# Mutating a minibinder against the camphor resistance protein CrcB

The target is the camphor resistance protein CrcB from Rhodobacterales.

Target sequence: MKRIALPAALAAFAALTPAHAAEDDIMMRESDADVPATVERLVTAIEGAGATVFATVDHGAGAQSVGTDIGASQLVIFGNPEAGTPVMELNRLAGLMLPLKMLVYEDAEGKVWVAHEDIGDVLDELDGIDDDAEALAPLNGALEKLSAAAAGSPG

Starting binder: SDILEEFEGVEDPEELKFLLEQKRLMIEVRLDFGPSSEEERRELERQLAQVREMEAAIERAQQ

Structure prediction before any mutation:
């Protein structure tokens, strides 16, 4: 009987692909505007929805200060205690992963992106927070909608 | 506040569609984050219905 164990080895190789899960936690939309205009749309949508922008981190300027050009890149840190508190009630460690964040950046090809975590996938690693926890859906829903508003494209 | 009044004077249908989409997303996110009262929730839902009707009217007019 010929040993066709190579197909079984290929099946075992396919089982090793879970290492890609970290990139599966990042959601991205291409923006139709440059980084400053995309950030302005995002901040307008965040504040108009009753949330607070806590900080904007200019990674592009940070890179330039050490002699490196990574293109325009801004991290917007924002939240709303009405949405975030129920998650932290389930597990206080969620405070490490909140408030919410969105990255607006220009890639090496000149395309502008709005990126955010799938916050449900990030948080469901914590004890007491299942991937279907009622408190997670509002956060994921808000991230999806704010990303669409910033990018100028419906999802 | 009345959504029709807010967008009165926007005559370009493509610009109006963009502004209405931005407004709809903003209302939806505010609903996601949890309104501070049931009164606010009902007002946001009323505004959302108005925005969706205006979007539908534009789509009908463009067919």
């Amino acid at each position: 009987m010929k040993r066709i164990a190579l197909p079984a080895a290929l099946a075992a190789f396919a089982a090793l692909t879970p290492a890609h899960a970290a990139e599966d936690d990042i959601m991205m939309r291409e923006s139709d505007a440059d980084v400053p205009a995309t950030v302005e749309r995002l901040v307008t949508a965040i504040e108009g929805a009753g949330a607070t922008v806590f900080a904007t981190v200019d990674h592009g300027a940070g890179a330039q200060s050490v002699g490196t050009d990574i293109g325009a890149s801004q991290l917007v840190i924002f939240g709303n205690p009405e949405a975030g508190t129920p998650v932290m009630e389930l597990n206080r460690l969620a405070g490490l992963m909140l408030p919410l964040k969105m990255l607006v950046y220009e890639d090496a090809e000149g395309k502008v992106w709005v990126a955010h975590e799938d916050i449900g996938d990030v948080l469901d690693e914590l004890d007491g927070i299942d991937d279907d926890a009622e408190a997670l859906a509002p956060l994921n829903g808000a991230l999806e909608k704010l990303s669409a508003a910033a990018a100028g494209s419906p999802g | 506040s009345d959504i029709l009044e807010e967008f009165e004077g926007v005559e370009d249908p493509e610009e109006l569609k963009f502004l209405l989409e931005q407004k709809r997303l903003m209302i939806e996110v505010r609903l996601d984050f949890g309104p501070s009262s049931e009164e606010e929730r009902r007002e946001l839902e009323r505004q959302l219905a108005q925005v969706r009707e205006m979007e539908a009217a534009i789509e009908r007019a463009q067919q």

All structures and outcomes are computed, not measured, with binding changes reflecting how a model rates each variant's predicted interface.

## Asp32Leu and Phe33Tyr

Together, the binder mutations Asp32Leu and Phe33Tyr are predicted to destabilize the complex. Both lie in helix 2. Leucine forfeits aspartate's salt bridge to target Lys145 and hydrogen bond to the Ala142 backbone, while the more polar tyrosine loses phenylalanine's contacts with target Ala51 and Leu100. Either loss could matter. The starting design remains the incumbent, the best so far.

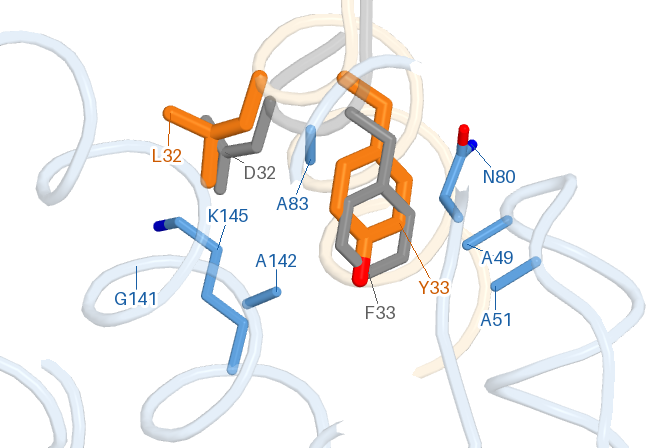
Asp32Leu and Phe33Tyr, with old side chains gray, new ones orange, and target residues including Ala83 and Lys145 blue. Throughout, dashed lines are the polar contacts of just the one model drawn; the text follows the consensus of the predictions, so the two can differ.

## Gln22Thr and Glu28Ser

This design, with Gln22Thr and Glu28Ser, underperforms badly in silico. Serine keeps contact with target Lys145 and adds a hydrogen bond. Threonine, however, only grazes target Ala149, probably lacking the reach for glutamine's hydrogen bond to that backbone.

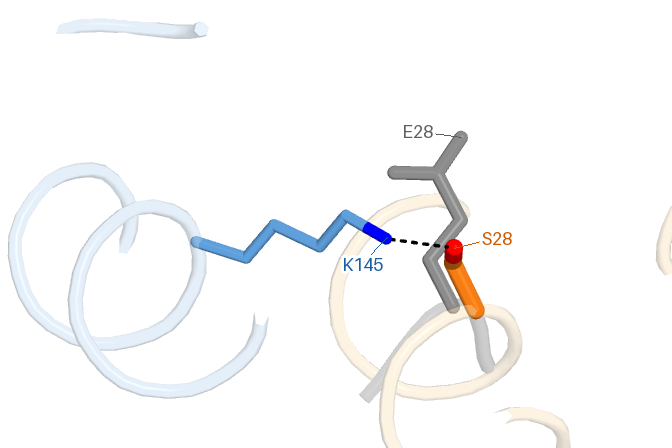
Glu28Ser beside target Lys145.

## Met26Gln and Arg30His

Met26Gln with Arg30His is predicted to stabilize the complex, and both carry forward. Methionine lay against target Thr44, Gly48 and Ala49; glutamine meets Ala45 and Gly48. Histidine retains arginine's contact with target Ala49 and adds a hydrogen bond to its backbone. Small target side chains leave the main chain accessible, which may favor such polar partners. Binder Glu21 also gains a hydrogen bond to target Ser153, as does the Phe33 backbone to target Ala83.

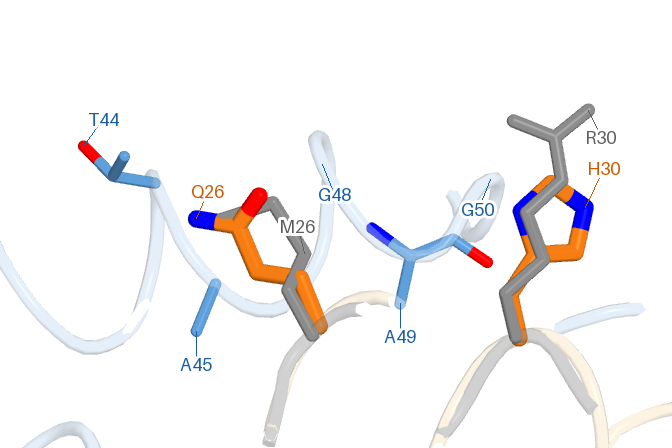
Met26Gln and Arg30His near target Ala45, Gly48 and Ala49.

## Phe18His, Glu21Asn and Asp32Leu

Combining Phe18His, Glu21Asn and Asp32Leu leaves predicted stability about the same, so the incumbent stays. Histidine gives up most of phenylalanine's packing against target Arg41 and Gly152, and leucine again sacrifices aspartate's polar bonds. New interactions may compensate: Asn21 hydrogen-bonds to the target backbone at Ser153 and Gly155, and binder Glu28 takes over the salt bridge to target Lys145.

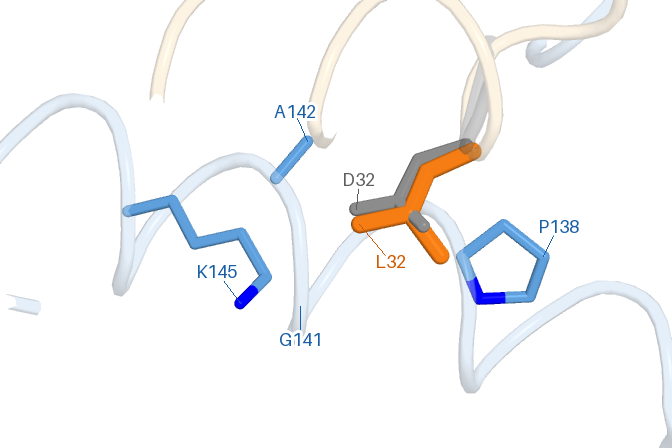
Asp32Leu near target Pro138 and Lys145, with the old binder laid onto the new pose.

## Gln22Met and Gly34His

Gln22Met plus Gly34His is predicted to destabilize the complex greatly. Methionine still touches target Ala149 but cannot donate glutamine's hydrogen bond. Loop residue 34 only brushes target Glu82, before and after. Binder His30 and Asp32 also lose their bonds to the target backbone, suggesting a disturbance along the helix.

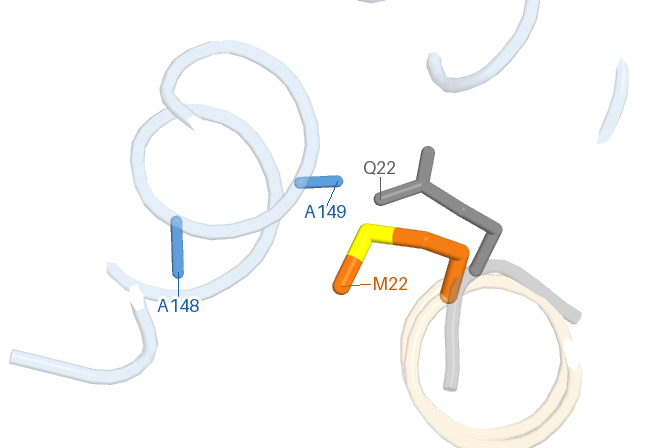
Gln22Met beside target Ala148 and Ala149.

## Leu25Val, His30Val and Gly34His

The design carrying Leu25Val, His30Val and Gly34His underperforms severely in silico. It has no reliable placement, so its contacts are unknown. Valine may be too short to replace leucine against target Lys145, Ala148 and Ala149, and its side chain cannot reproduce histidine's hydrogen bond to target Ala49.

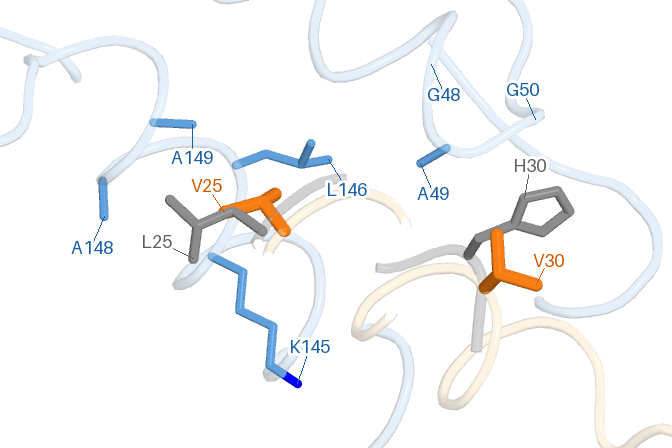
Leu25Val and His30Val with target Ala49, Lys145 and Ala149.

## Leu25Phe and Phe33Leu

Pairing Leu25Phe with Phe33Leu is predicted to destabilize the complex sharply, and the binder's position becomes uncertain. A ring at 25 may crowd target Ala148 and Ala149, while leucine offers less surface to the patch around target Ala83 and Leu100. This design alone cannot separate the effects.

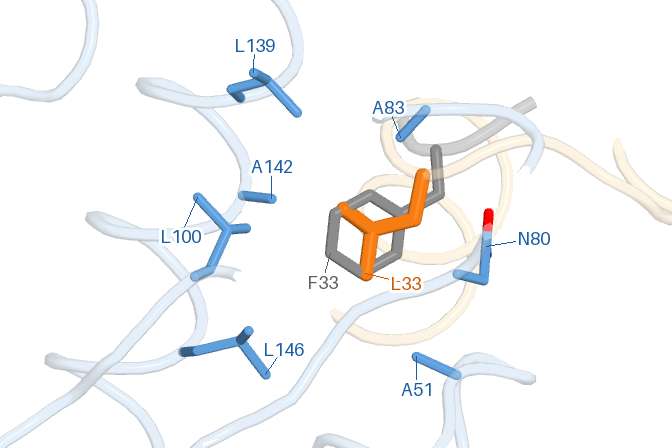
Phe33Leu with target Ala51, Ala83, Leu100 and Leu146.

## Glu21Asn and Phe33Leu

With Glu21Asn and Phe33Leu, the design outperforms the incumbent in silico and replaces it. Where glutamate bonded to target Ser153, asparagine bonds to that residue's backbone and also rests against Pro154. Leucine loses target Ala51 and Leu100 but keeps Asn80, Ala83 and Ala142. Leucine is thus tolerated at 33, which points to Leu25Phe as the previous design's likelier problem.

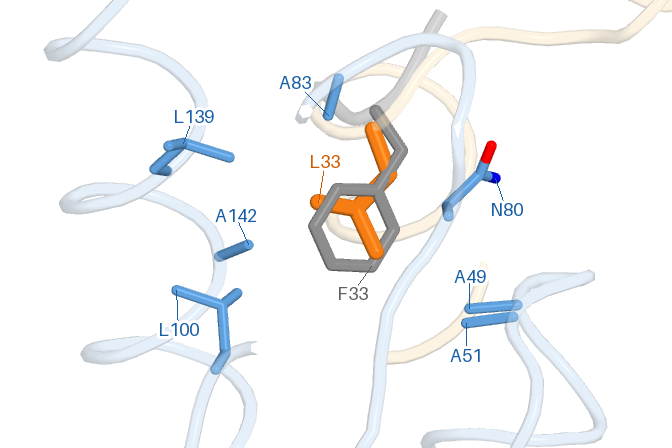
Phe33Leu among target Asn80, Ala83 and Ala142.

## Leu25Phe, Val29Arg and Asp32Asn

Leu25Phe, Val29Arg and Asp32Asn are together predicted to destabilize the complex severely. No dependable arrangement emerges. In the incumbent, Val29 nestles among target Ala49, Ala142, Lys145 and Leu146, a largely nonpolar site that probably resists a long cation. Asparagine also removes the charge that pairs with target Lys145, and the suspect ring at 25 returns.

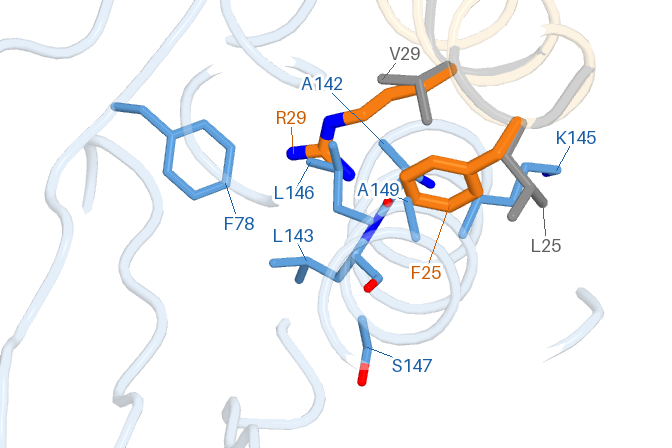
Leu25Phe and Val29Arg laid onto the earlier design's pose, near target Ala142, Lys145 and Leu146.

## Gln26Thr, Asp32Ile and Leu33Asn

In silico, Gln26Thr with Asp32Ile and Leu33Asn underperforms by a wide margin. Threonine keeps target Gly48 and adds Ala49, but isoleucine offers only packing in place of aspartate's polar bonds. Asparagine trades leucine's packing for a hydrogen bond to the target Ala49 backbone, while binder His30 loses its own. The new bond seems a poor substitute for nonpolar contact.

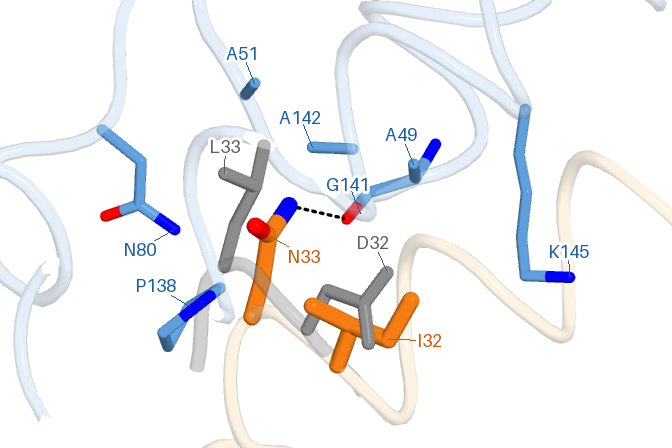
Leu33Asn and Asp32Ile near target Ala49, Pro138 and Lys145.

## Phe18Gln, Gln22Asp and Leu25Trp

Introducing Phe18Gln, Gln22Asp and Leu25Trp is predicted to destabilize the complex greatly. The binder cannot be placed with confidence. Plausible causes include removing the ring beside target Arg41, losing the hydrogen-bond donor to target Ala149, and forcing a bulky indole into leucine's space.

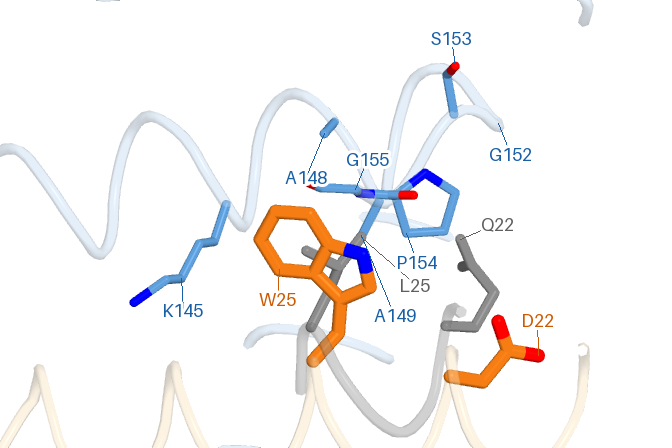
Leu25Trp and Gln22Asp with target Lys145, Ala148 and Ala149.

## Leu33Thr and Gly34Lys

The Leu33Thr and Gly34Lys design underperforms in silico. Threonine retains only target Ala83 among leucine's partners, without the backbone hydrogen bond, and lysine merely skims target Glu82. Neighboring binder Asp32 loses its bond to target Ala142. A small polar residue may anchor this end of the helix poorly.

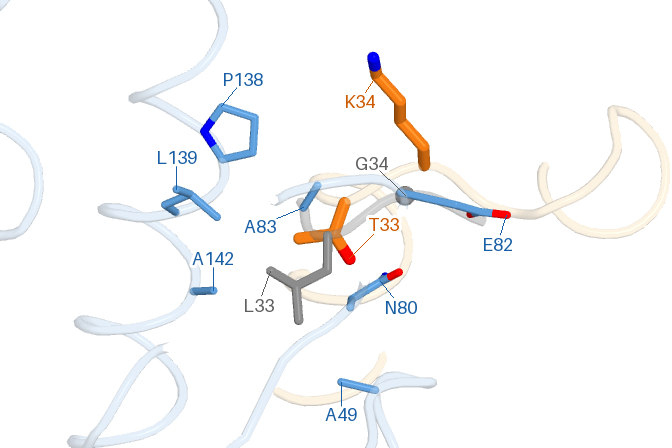
Leu33Thr and Gly34Lys near target Asn80, Glu82 and Ala83.

## Phe18Trp, Asn21Arg and Ser36Lys

Phe18Trp, Asn21Arg and Ser36Lys are jointly predicted to stabilize the complex, giving a new incumbent. Tryptophan presents a broader ring to the same target residues, Arg41 and Gly152. Arginine exchanges asparagine's contacts at target Ser153 and Pro154 for a hydrogen bond to the Ala148 backbone. Loop residue 36, previously without a steady partner, now grazes target Glu82. The helix mutations seem the likelier contributors, though none is isolated.

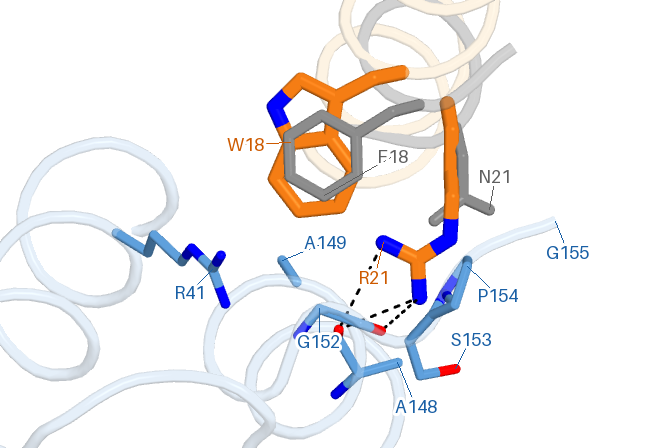
Asn21Arg and Phe18Trp near target Arg41, Ala148 and Gly152.

## Arg21Gln and Arg46Ala

With Arg21Gln and Arg46Ala, the design underperforms heavily in silico. Glutamine loses arginine's bond to target Ala148, binder Trp18 loses its packing, and binder Gln22 its bond to target Ala149. Arginine may help seat this stretch in the incumbent. Position 46, in helix 3, has no steady target contact either way, but an indirect effect remains possible.

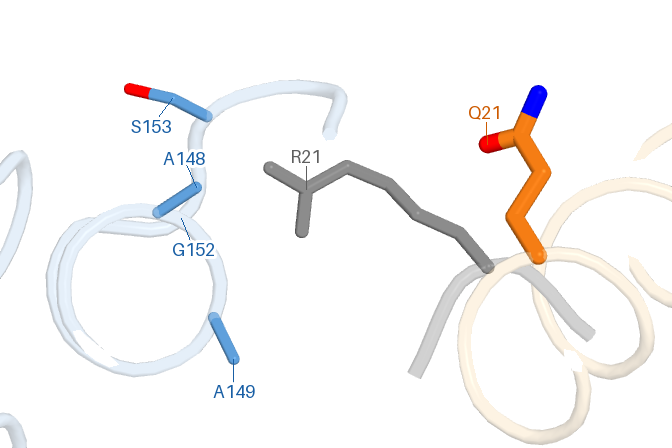
Arg21Gln near target Ala148 and Ala149.

## Ala49Val and Glu53Arg

The binder mutations Ala49Val and Glu53Arg leave predicted stability essentially unchanged and are not kept. Both lie in helix 3, where neither the old nor the new side chains engage the target consistently.

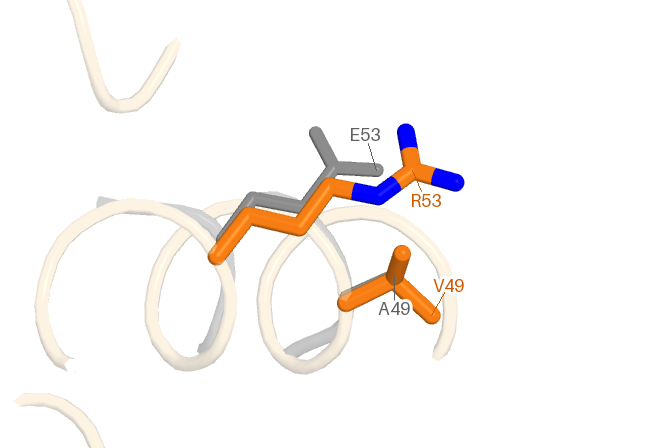
Binder mutations Ala49Val and Glu53Arg, with no target residue close enough to draw.

## Glu53Arg and Gln62Met

Glu53Arg with Gln62Met roughly matches the incumbent in silico and does not replace it. These helix 3 positions also lack lasting target contacts before and after, which probably explains the indifference.

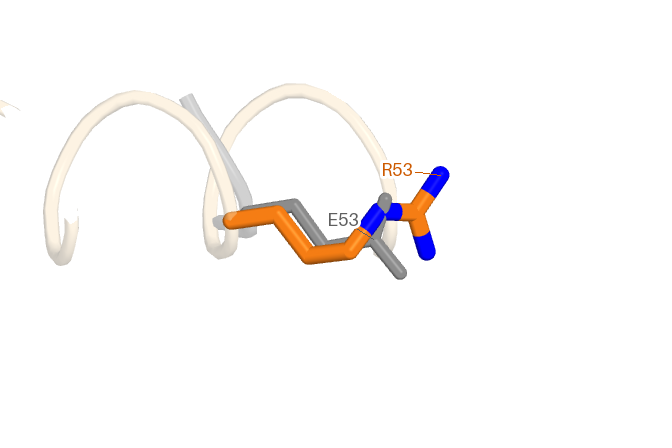
Glu53Arg, with no target residue near enough to show.

## What this target wants from a binder

The best design carries Phe18Trp, Glu21Arg, Met26Gln, Arg30His, Phe33Leu and Ser36Lys. It far outperforms the starting binder in silico, and its interface is predicted with confidence.

Final sequence: SDILEEFEGVEDPEELKWLLRQKRLQIEVHLDLGPKSEEERRELERQLAQVREMEAAIERAQQ

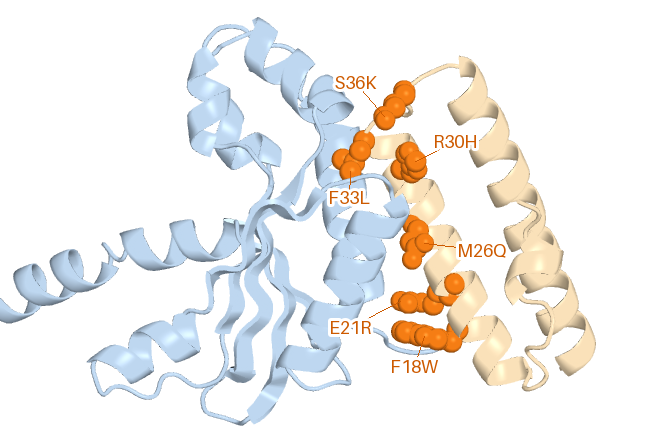
The final complex, with the target pale blue, the binder pale orange, and side chains that differ from the start as orange spheres.

The predictions favor an interface carried by helix 2, with compact nonpolar side chains at its center. Binder Leu25 and Val29 lie against the target helix bearing Lys145, while leucine or phenylalanine at 33 covers target Ala83 and Ala142. At the opposite end, an aromatic residue at 18 meets target Arg41 and Gly152.

Around this core, they favor polar groups that reach the target's backbone: binder Arg21 to Ala148, Gln22 to Ala149, His30 to Ala49, and Asp32 to Ala142. Asp32 also pairs with target Lys145, although one design replaces it without net predicted cost. Binder Gln26 fits against the small target residues Ala45 and Gly48.

The predictions disfavor designs that shrink or enlarge Leu25, replace Gln22, put arginine at 29, or make position 33 more polar, and the helix 3 mutations tried bring no gain. Because every design combines mutations, these preferences for individual positions remain inferences.